# Shaping a minibinder against RecU

The surface this binder covers is built around one target helix, which offers a tyrosine flanked by charged side chains. Beside it lie a cluster of hydrophobic residues, a glycine-rich loop and an acidic patch. The target is the Holliday junction resolvase RecU from Pelosinus, and the binder is a helical protein of 65 residues.

Target sequence: MRYAHANRGKAFEESIIMVNEIYKARGKAIITKVPTEWIPIRQGGKIVSAKVENKSIVDFLGSYKGQSIAFDAKECLSSDRIRWAELKEHQQEFLDRHDKTGGISFVFVSFKGGRYFAVPWKVWEYGLDEWQAGGAASIHSKDFSPEWKVPQSLDYLPVVDRLFRKVG

Starting binder: MKIEEQKKILKELLEKDYREFRRRFFRFLSWLLYRLSDKDKKEFDEVYKEFLEKAKEYYKRRKKK

Structure prediction before any mutation:
């Protein structure tokens, strides 16, 4: 009876990793999955299991056109809504500080039916602030901006260019 | 897109149909974020602050019911 949770939800992240390898091969960008840190759990000096240590960081980091890029991947296979809190507090803090230092910062969201969106961090931040003001804790995918939509190929950098474009 | 026209439309929509307001507002906010002059960045911050305060007022009224 093997530990099956490591195999679930990987399809979205694995697809992003494959797209990132294509970007690397074409010299377009270097964007990598942040390695999972494991902490061994010991009994009598023997490793008997492991747990994941989730530090203050997001799933993907890299460089694109000389600019730092960071994003977290969130998958919503069972719902057309995503809760703002799906982005954990340490991920929020990282993206906020990354954005304030000039980095491209967003949340990459997958919904059922092959629907994908790149949501700019500053817009996600507004959603969190609205929730704190008494608004909804979640947002329905039909309320996402069409400009955030990423094609089913997951070719997301053209969308990033549109959303984070600098004039000049 | 003219910022003042969009702000006027959004203020009317906020009271009339809050769901449609939110949908259009997130599009407008995203657009403001990426116009990318220092002037446009200041406008983004002002719009963010103004409409967050309006949202607070909206939800406060609903809680009293």
């Amino acid at each position: 009876m093997r530990y099956a949770h490591a195999n679930r939800g990987k399809a979205f992240e694995e697809s992003i990793i494959m797209v990132n390898e294509i970007y690397k091969a074409r010299g377009k960008a270097i964007i990598t999955k942040v390695p999972t840190e494991w902490i061994p759990i010991r009994q009598g000096g023997k490793i008997v299991s492991a747990k994941v240590e989730n530090k203050s960081i997001v799933d993907f980091l890299g460089s694109y056109k000389g600019q730092s890029i960071a994003f977290d991947a969130k998958e919503c296979l069972s719902s057309d809504r995503i809760r703002w809190a799906e982005l954990k507090e340490h991920q929020q803090e990282f993206l906020d500080r990354h954005d304030k230092t000039g980095g491209i910062s967003f949340v990459f969201v997958s919904f059922k039916g092959g629907r994908y969106f790149a949501v700019p961090w500053k817009v996600w931040e507004y959603g969190l602030d609205e929730w704190q003001a008494g608004g909804a804790a979640s947002i329905h995918s039909k309320d996402f901006s069409p400009e955030w939509k990423v094609p089913q190929s997951l070719d997301y950098l053209p969308v990033v260019d549109r959303l984070f474009r600098k004039v000049g | 897109m003219k910022i003042e026209e969009q702000k006027k439309i959004l203020k009317e929509l906020l009271e009339k149909d809050y769901r449609e307001f939110r949908r259009r507002f997130f599009r407008f906010l995203s657009w403001l974020l990426y116009r990318l002059s220092d002037k446009d960045k200041k406008e983004f911050d002002e719009v963010y602050k103004e409409f967050l305060e309006k949202a607070k007022e909206y939800y406060k009224r609903r809680k009293k019911k």

All structures and binding outcomes here are computed, and none has been tested by experiment. Substitutions are always in the binder. Each mutant is compared with the parent sequence, meaning the best design up to that point.

## The central helix and its flanks

How would binding shift if the binder took on F25R+R27K+Y48F?

It would probably stay about the same. R25 still lies against target Y126 and adds a salt bridge to target E130. However, F48 lacks the hydroxyl with which Y48 hydrogen-bonds to target D129 and the backbone of E125 and Y126, and K27 only grazes target S145. Gains and losses may cancel, and the parent sequence stays.

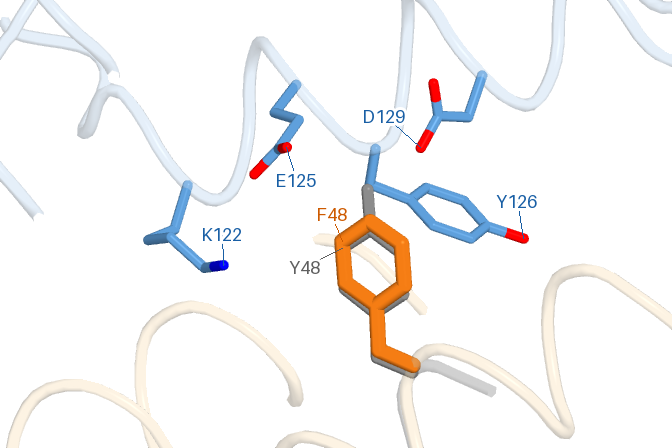
Y48F beside target K122, E125, Y126 and D129, with the old side chain gray, the new one orange and target residues blue. Throughout, dashed lines are the polar contacts of just the one model drawn; the description keeps to bonds found in a majority of the models.

Would you expect R22L+Y34F+K63Y to loosen the binder's hold?

Yes, the predicted hold is far weaker, with no reliable bound arrangement. Leucine cannot reproduce the salt bridge from R22 to target E130. Y34, which rests on target P120, L163 and F164, loses its hydroxyl, while K63 has no lasting contact to give up. The lost charge is a plausible cause, but the three substitutions cannot be separated. They are dropped.

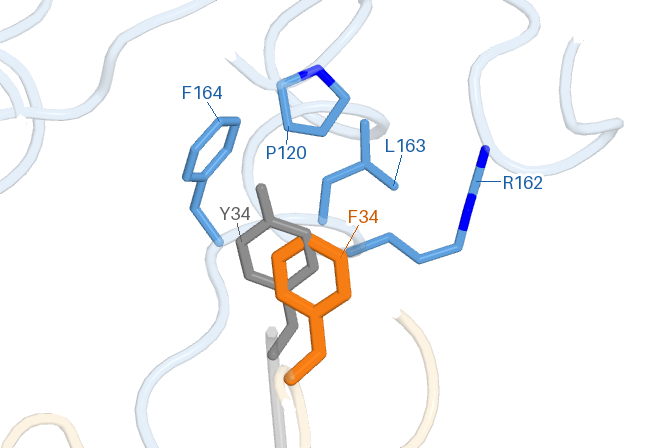
Y34F laid onto the earlier design's pose, near target P120, R162, L163 and F164.

## The edges of the site

Is the binder worse after L36P than the parent sequence is?

No, it is predicted to bind far better. L36, in the loop between the binder's second and third helices, packs against target R165 and K166, whereas P36 only brushes K166. Elsewhere, binder Y59 gains contact with target A133. These contacts hardly explain so large a gain, but proline restricts the backbone and may steady the loop that positions both helices. L36P is carried forward.

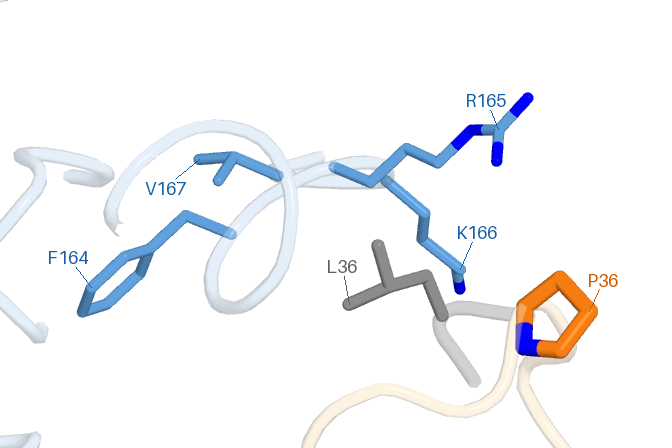
L36P beside target F164, R165, K166 and V167.

Would Y59H strengthen the binder's grip?

Yes, the modelled grip improves. In the binder's third helix, Y59 lies over target E130, A133, G134 and G135. Histidine keeps the packing on the last three and forms a hydrogen bond to E130. A compact polar ring seems to suit this spot, where a carboxylate adjoins a glycine-rich loop. Y59H joins the parent sequence.

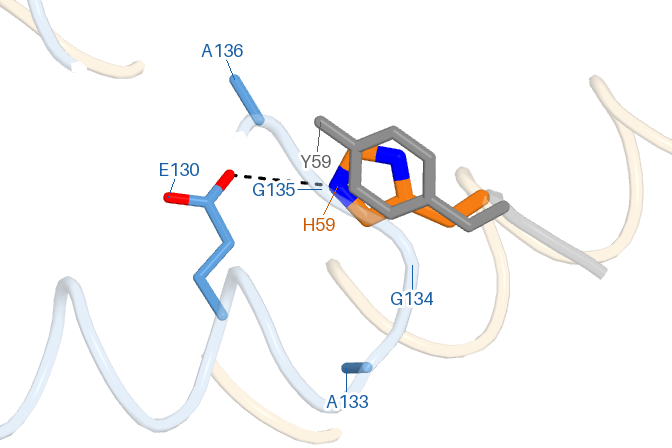
Y59H with target E130, A133, G134, G135 and A136.

## Around target K122

Is binding impaired by L33A+F44R+Y48H?

Not at all; it is predicted to be enhanced. A33 gives up leucine's contact with target P120 but still touches K122. R44 packs on K122 as phenylalanine did and, despite their like charges, reaches a salt bridge with target D99. H48 loses tyrosine's hydrogen bonds to the target backbone, keeps the one to D129, and packs on K122, E125 and Y126. Binder D45 also pairs with target K122.

A more polar surface may fit this charged region better, though no single substitution can take the credit. All three are kept.

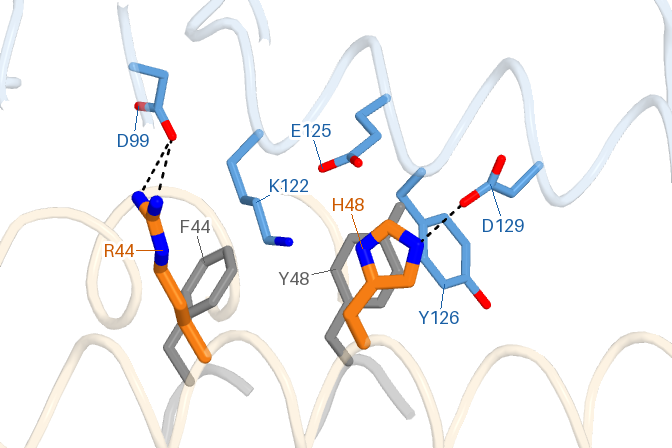
Y48H and F44R among target D99, K122, E125, Y126 and D129.

## The periphery and the acidic patch

What would happen to binding with D38E+D40E+K54I?

It would likely weaken. None of these third-helix positions makes a steady contact with the target before or after, so the contacts offer no explanation. An effect on the binder's own shape is possible. The parent sequence is retained.

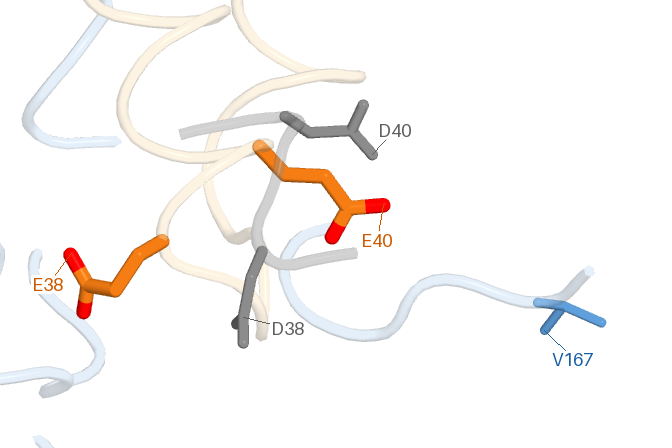
D40E and D38E, shown with target V167.

Should R19K be expected to loosen the hold?

No, the computed hold is essentially unchanged. R19, in the binder's second helix, forms a salt bridge with target D143 but also sits near the positive K142. Lysine barely reaches D143. Losing an attraction and a repulsion together may leave little net effect, and R19 stays.

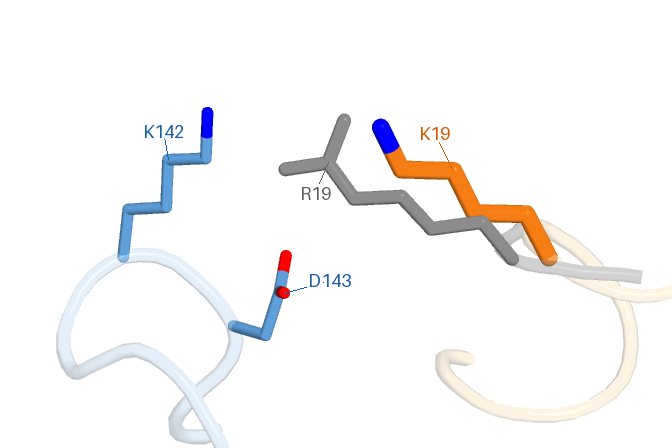
R19K near target K142 and D143.

## The binder's loop and the target's tail

Does Y34Q leave a worse binder than the parent sequence?

Yes, it is predicted to bind worse. In the parent sequence, Y34 packs on target P120, K122 and F164 and hydrogen-bonds to D99 and the K122 backbone. Glutamine instead touches target L163 and hydrogen-bonds to R165 and the R162 backbone. These new bonds apparently cannot replace a ring that supplies both broad packing and a polar tip. Y34 is retained.

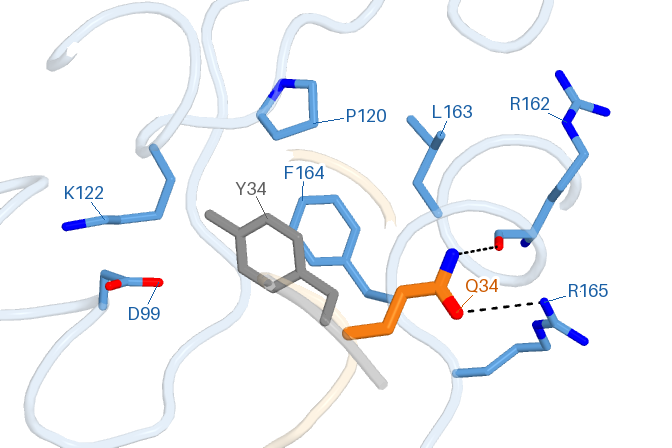
Y34Q with target D99, P120, K122, R162, L163, F164 and R165.

Would P36R give the binder a stronger grip?

No, the predicted grip weakens. P36 now rests on target R165, while arginine only skims target Q67, G102 and F164. The salt bridges from binder R27 to target E147 and from binder R44 to target D99 also disappear. Proline thus outperforms both leucine and arginine, consistent with a role in shaping the loop, and it stays.

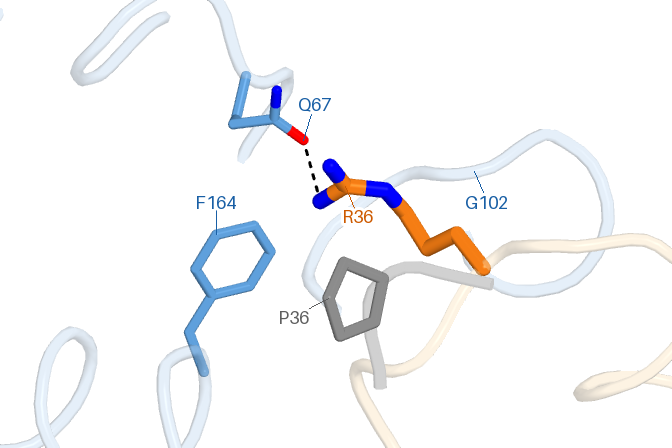
P36R near target Q67, G102 and F164, with the old binder laid onto the new pose.

## Along the binder's second helix

Does R19K+R24Y+F25A impair binding?

Yes, predicted binding is severely impaired. K19 loses the link to target D143, position 24 has no steady contact either way, and A25 no longer reaches target Y126, on which F25 packs. Since R19K alone is tolerated, suspicion falls on the other two, especially the removal of the phenylalanine ring. The mutant is discarded.

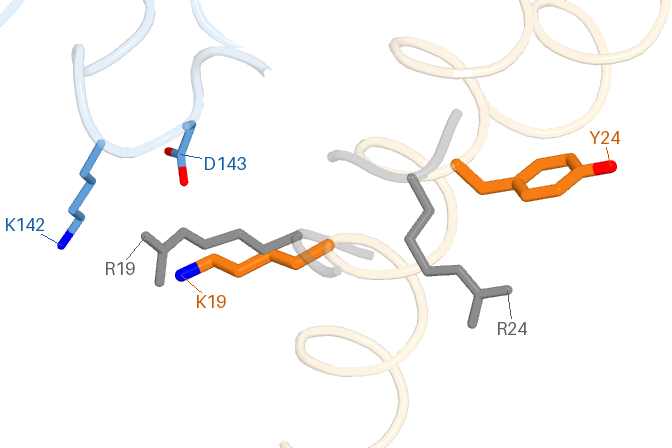
R19K and R24Y, shown with target K142 and D143.

How would binding respond to R23K?

It would probably not shift. Lysine still packs against target D143 but loses arginine's salt bridge to it. The bridges from binder R44 and D45 also go, while binder S30 and P36 pick up contacts with target K166. The bridge from position 23 appears dispensable, but with no gain the parent sequence stands.

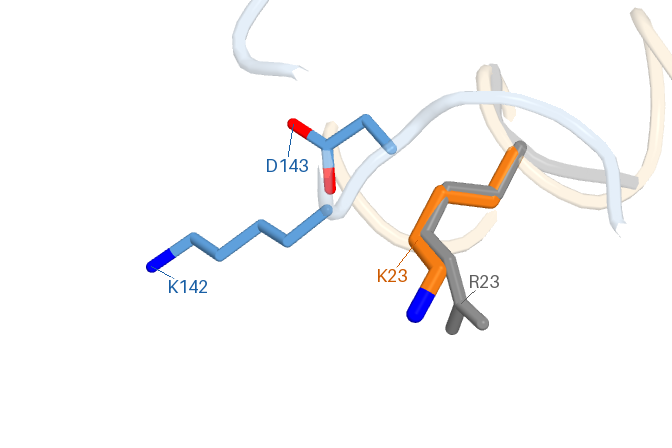
R23K beside target K142 and D143.

Would you expect the hold to loosen with F21I?

Yes, it is predicted to loosen drastically, and no dependable complex emerges. F21 has no steady contact with the target, so direct contacts do not account for this. Its ring may support the binder's own packing in a way that the smaller, branched isoleucine cannot. F21 is retained.

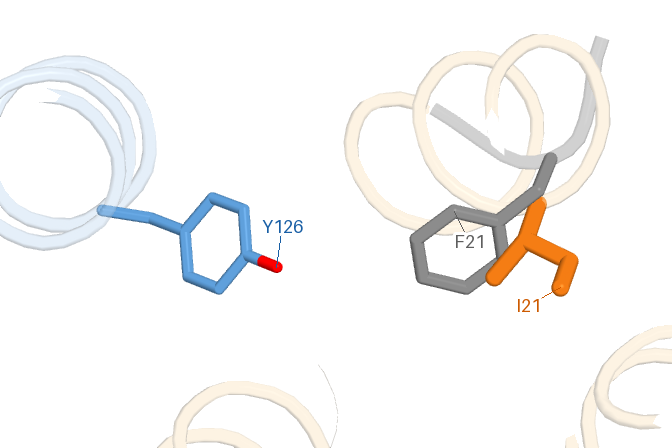
F21I, shown with target Y126.

## Around target Y126 and E130

Is the binder worse off with A55V than the parent sequence is?

Yes, its modelled binding is worse. Alanine and valine both touch target Y126 and E130 only lightly. With valine, however, binder F51 loses its backbone hydrogen bond to Y126, and binder H59 loses its bond to E130. The added bulk may nudge the third helix out of position, so A55 stays.

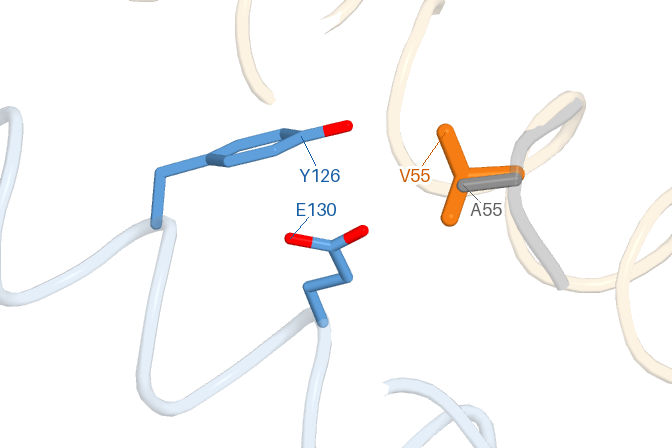
A55V next to target Y126 and E130.

Would the grip be strengthened by F25Y?

No, the computed grip is weaker. Both rings pack on target Y126, but the added hydroxyl finds no hydrogen-bond partner on the target. The backbone bond from binder F51 to Y126 is lost, as is the packing of binder R23 on target D143. The hydroxyl may disturb the local fit, and F25 is kept.

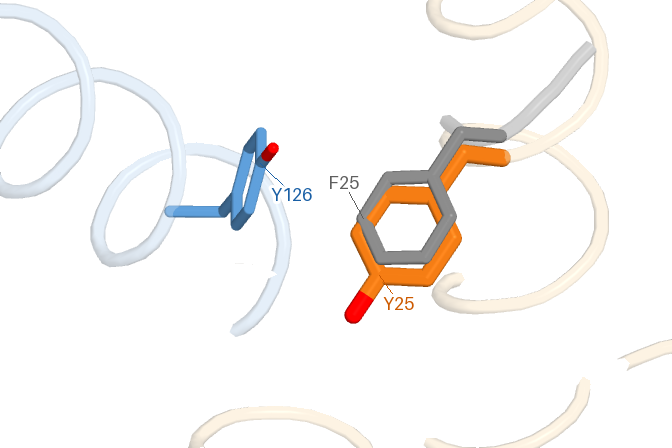
F25Y against target Y126.

Is binding harmed by L29Q+H48W+H59T?

Yes, predicted binding falls sharply, with no convincing placement on the target. Glutamine puts a polar group where L29 packs on target K122, V123 and Y126. Tryptophan is much bulkier than H48, which bonds to target D129, and threonine may be too short to bond to target E130 as H59 does. Any of these could contribute, and none is kept.

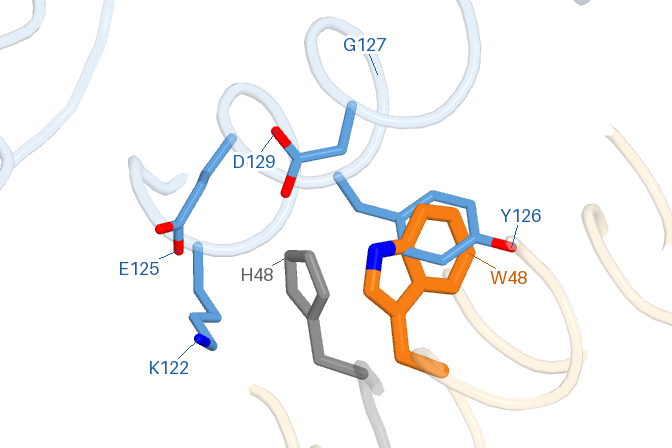
H48W laid onto the earlier design's pose, among target K122, E125, Y126, G127 and D129.

Which way would binding move with F25K+H48Y+H59R?

It would likely weaken greatly. K25 packs on and hydrogen-bonds to target Y126, but Y48 barely meets that residue and lacks histidine's bond to target D129. R59 forms a salt bridge with target E130 yet leaves G134 and G135. Binder Y18 also loses E130, and binder R19 loses its bridge to target D143. The new polar links seem not to repay the wider loss of fit, and the mutant is set aside.

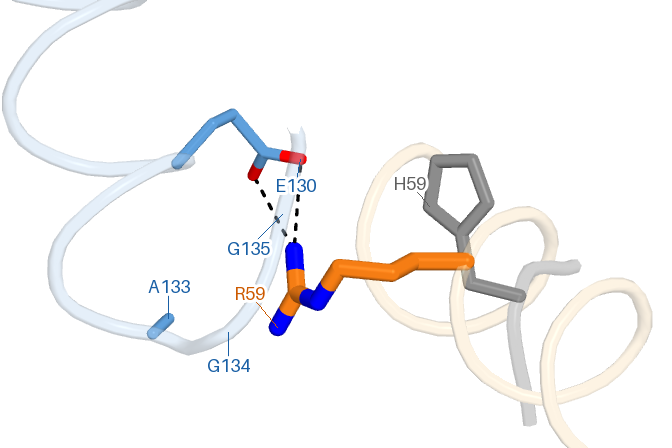
H59R with target E130, A133, G134 and G135, the old binder laid onto the new pose.

Would you expect F51L to loosen the hold?

Yes, the predicted hold is much looser. F51 makes a backbone hydrogen bond with target Y126, whereas L51 scarcely touches it. Leucine has the same backbone atoms, so the ring probably acts indirectly, by keeping the third helix in place. F51 stays.

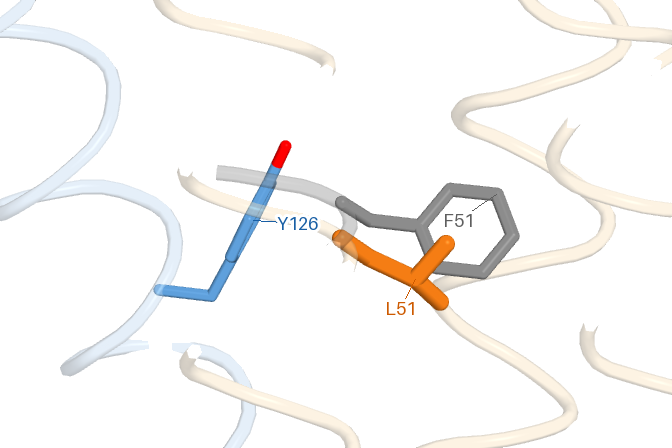
F51L beside target Y126.

## The whole interface

The best design overall carries L33A+L36P+F44R+Y48H+Y59H. It is predicted to bind far better than the starting binder, with a confidently modelled interface.

Final binder: MKIEEQKKILKELLEKDYREFRRRFFRFLSWLAYRPSDKDKKERDEVHKEFLEKAKEYHKRRKKK

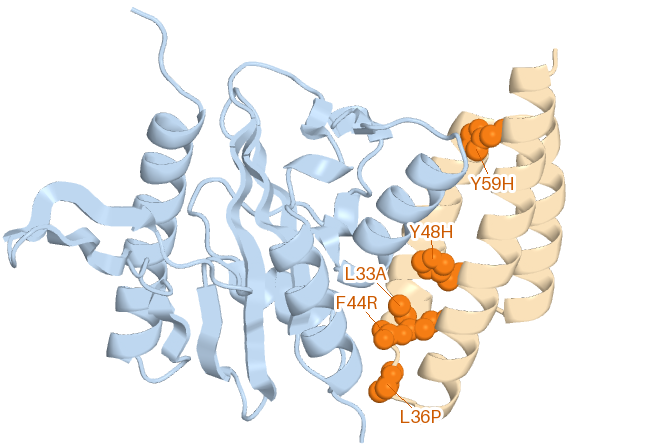
The final complex, with the target pale blue, the binder pale orange and the side chains that differ from the start as orange spheres.

The predictions favor a hydrophobic center built on target Y126, covered by binder F25, F26, L29 and L52. F26 also reaches target W84, V123, I139 and W148, though it was never varied. Phenylalanine is preferred to tyrosine at binder position 25, although arginine is tolerated there in one combination.

Around that center, the predictions favor polar partners for the target's acids: binder H59, Y18 and R22 for E130, and H48 for D129. Near target D99 and K122, they favor tyrosine at binder position 34 and the combination of A33, R44 and H48. At target D143, either binder R19 or R23 can become lysine with little predicted effect.

Residues with little target contact matter too: proline at binder position 36, phenylalanine at 21 and 51, and a small side chain at 55. The predictions argue against replacing those rings with aliphatic side chains, crowding the third helix against the target, or giving up close packing for an extra hydrogen bond or salt bridge.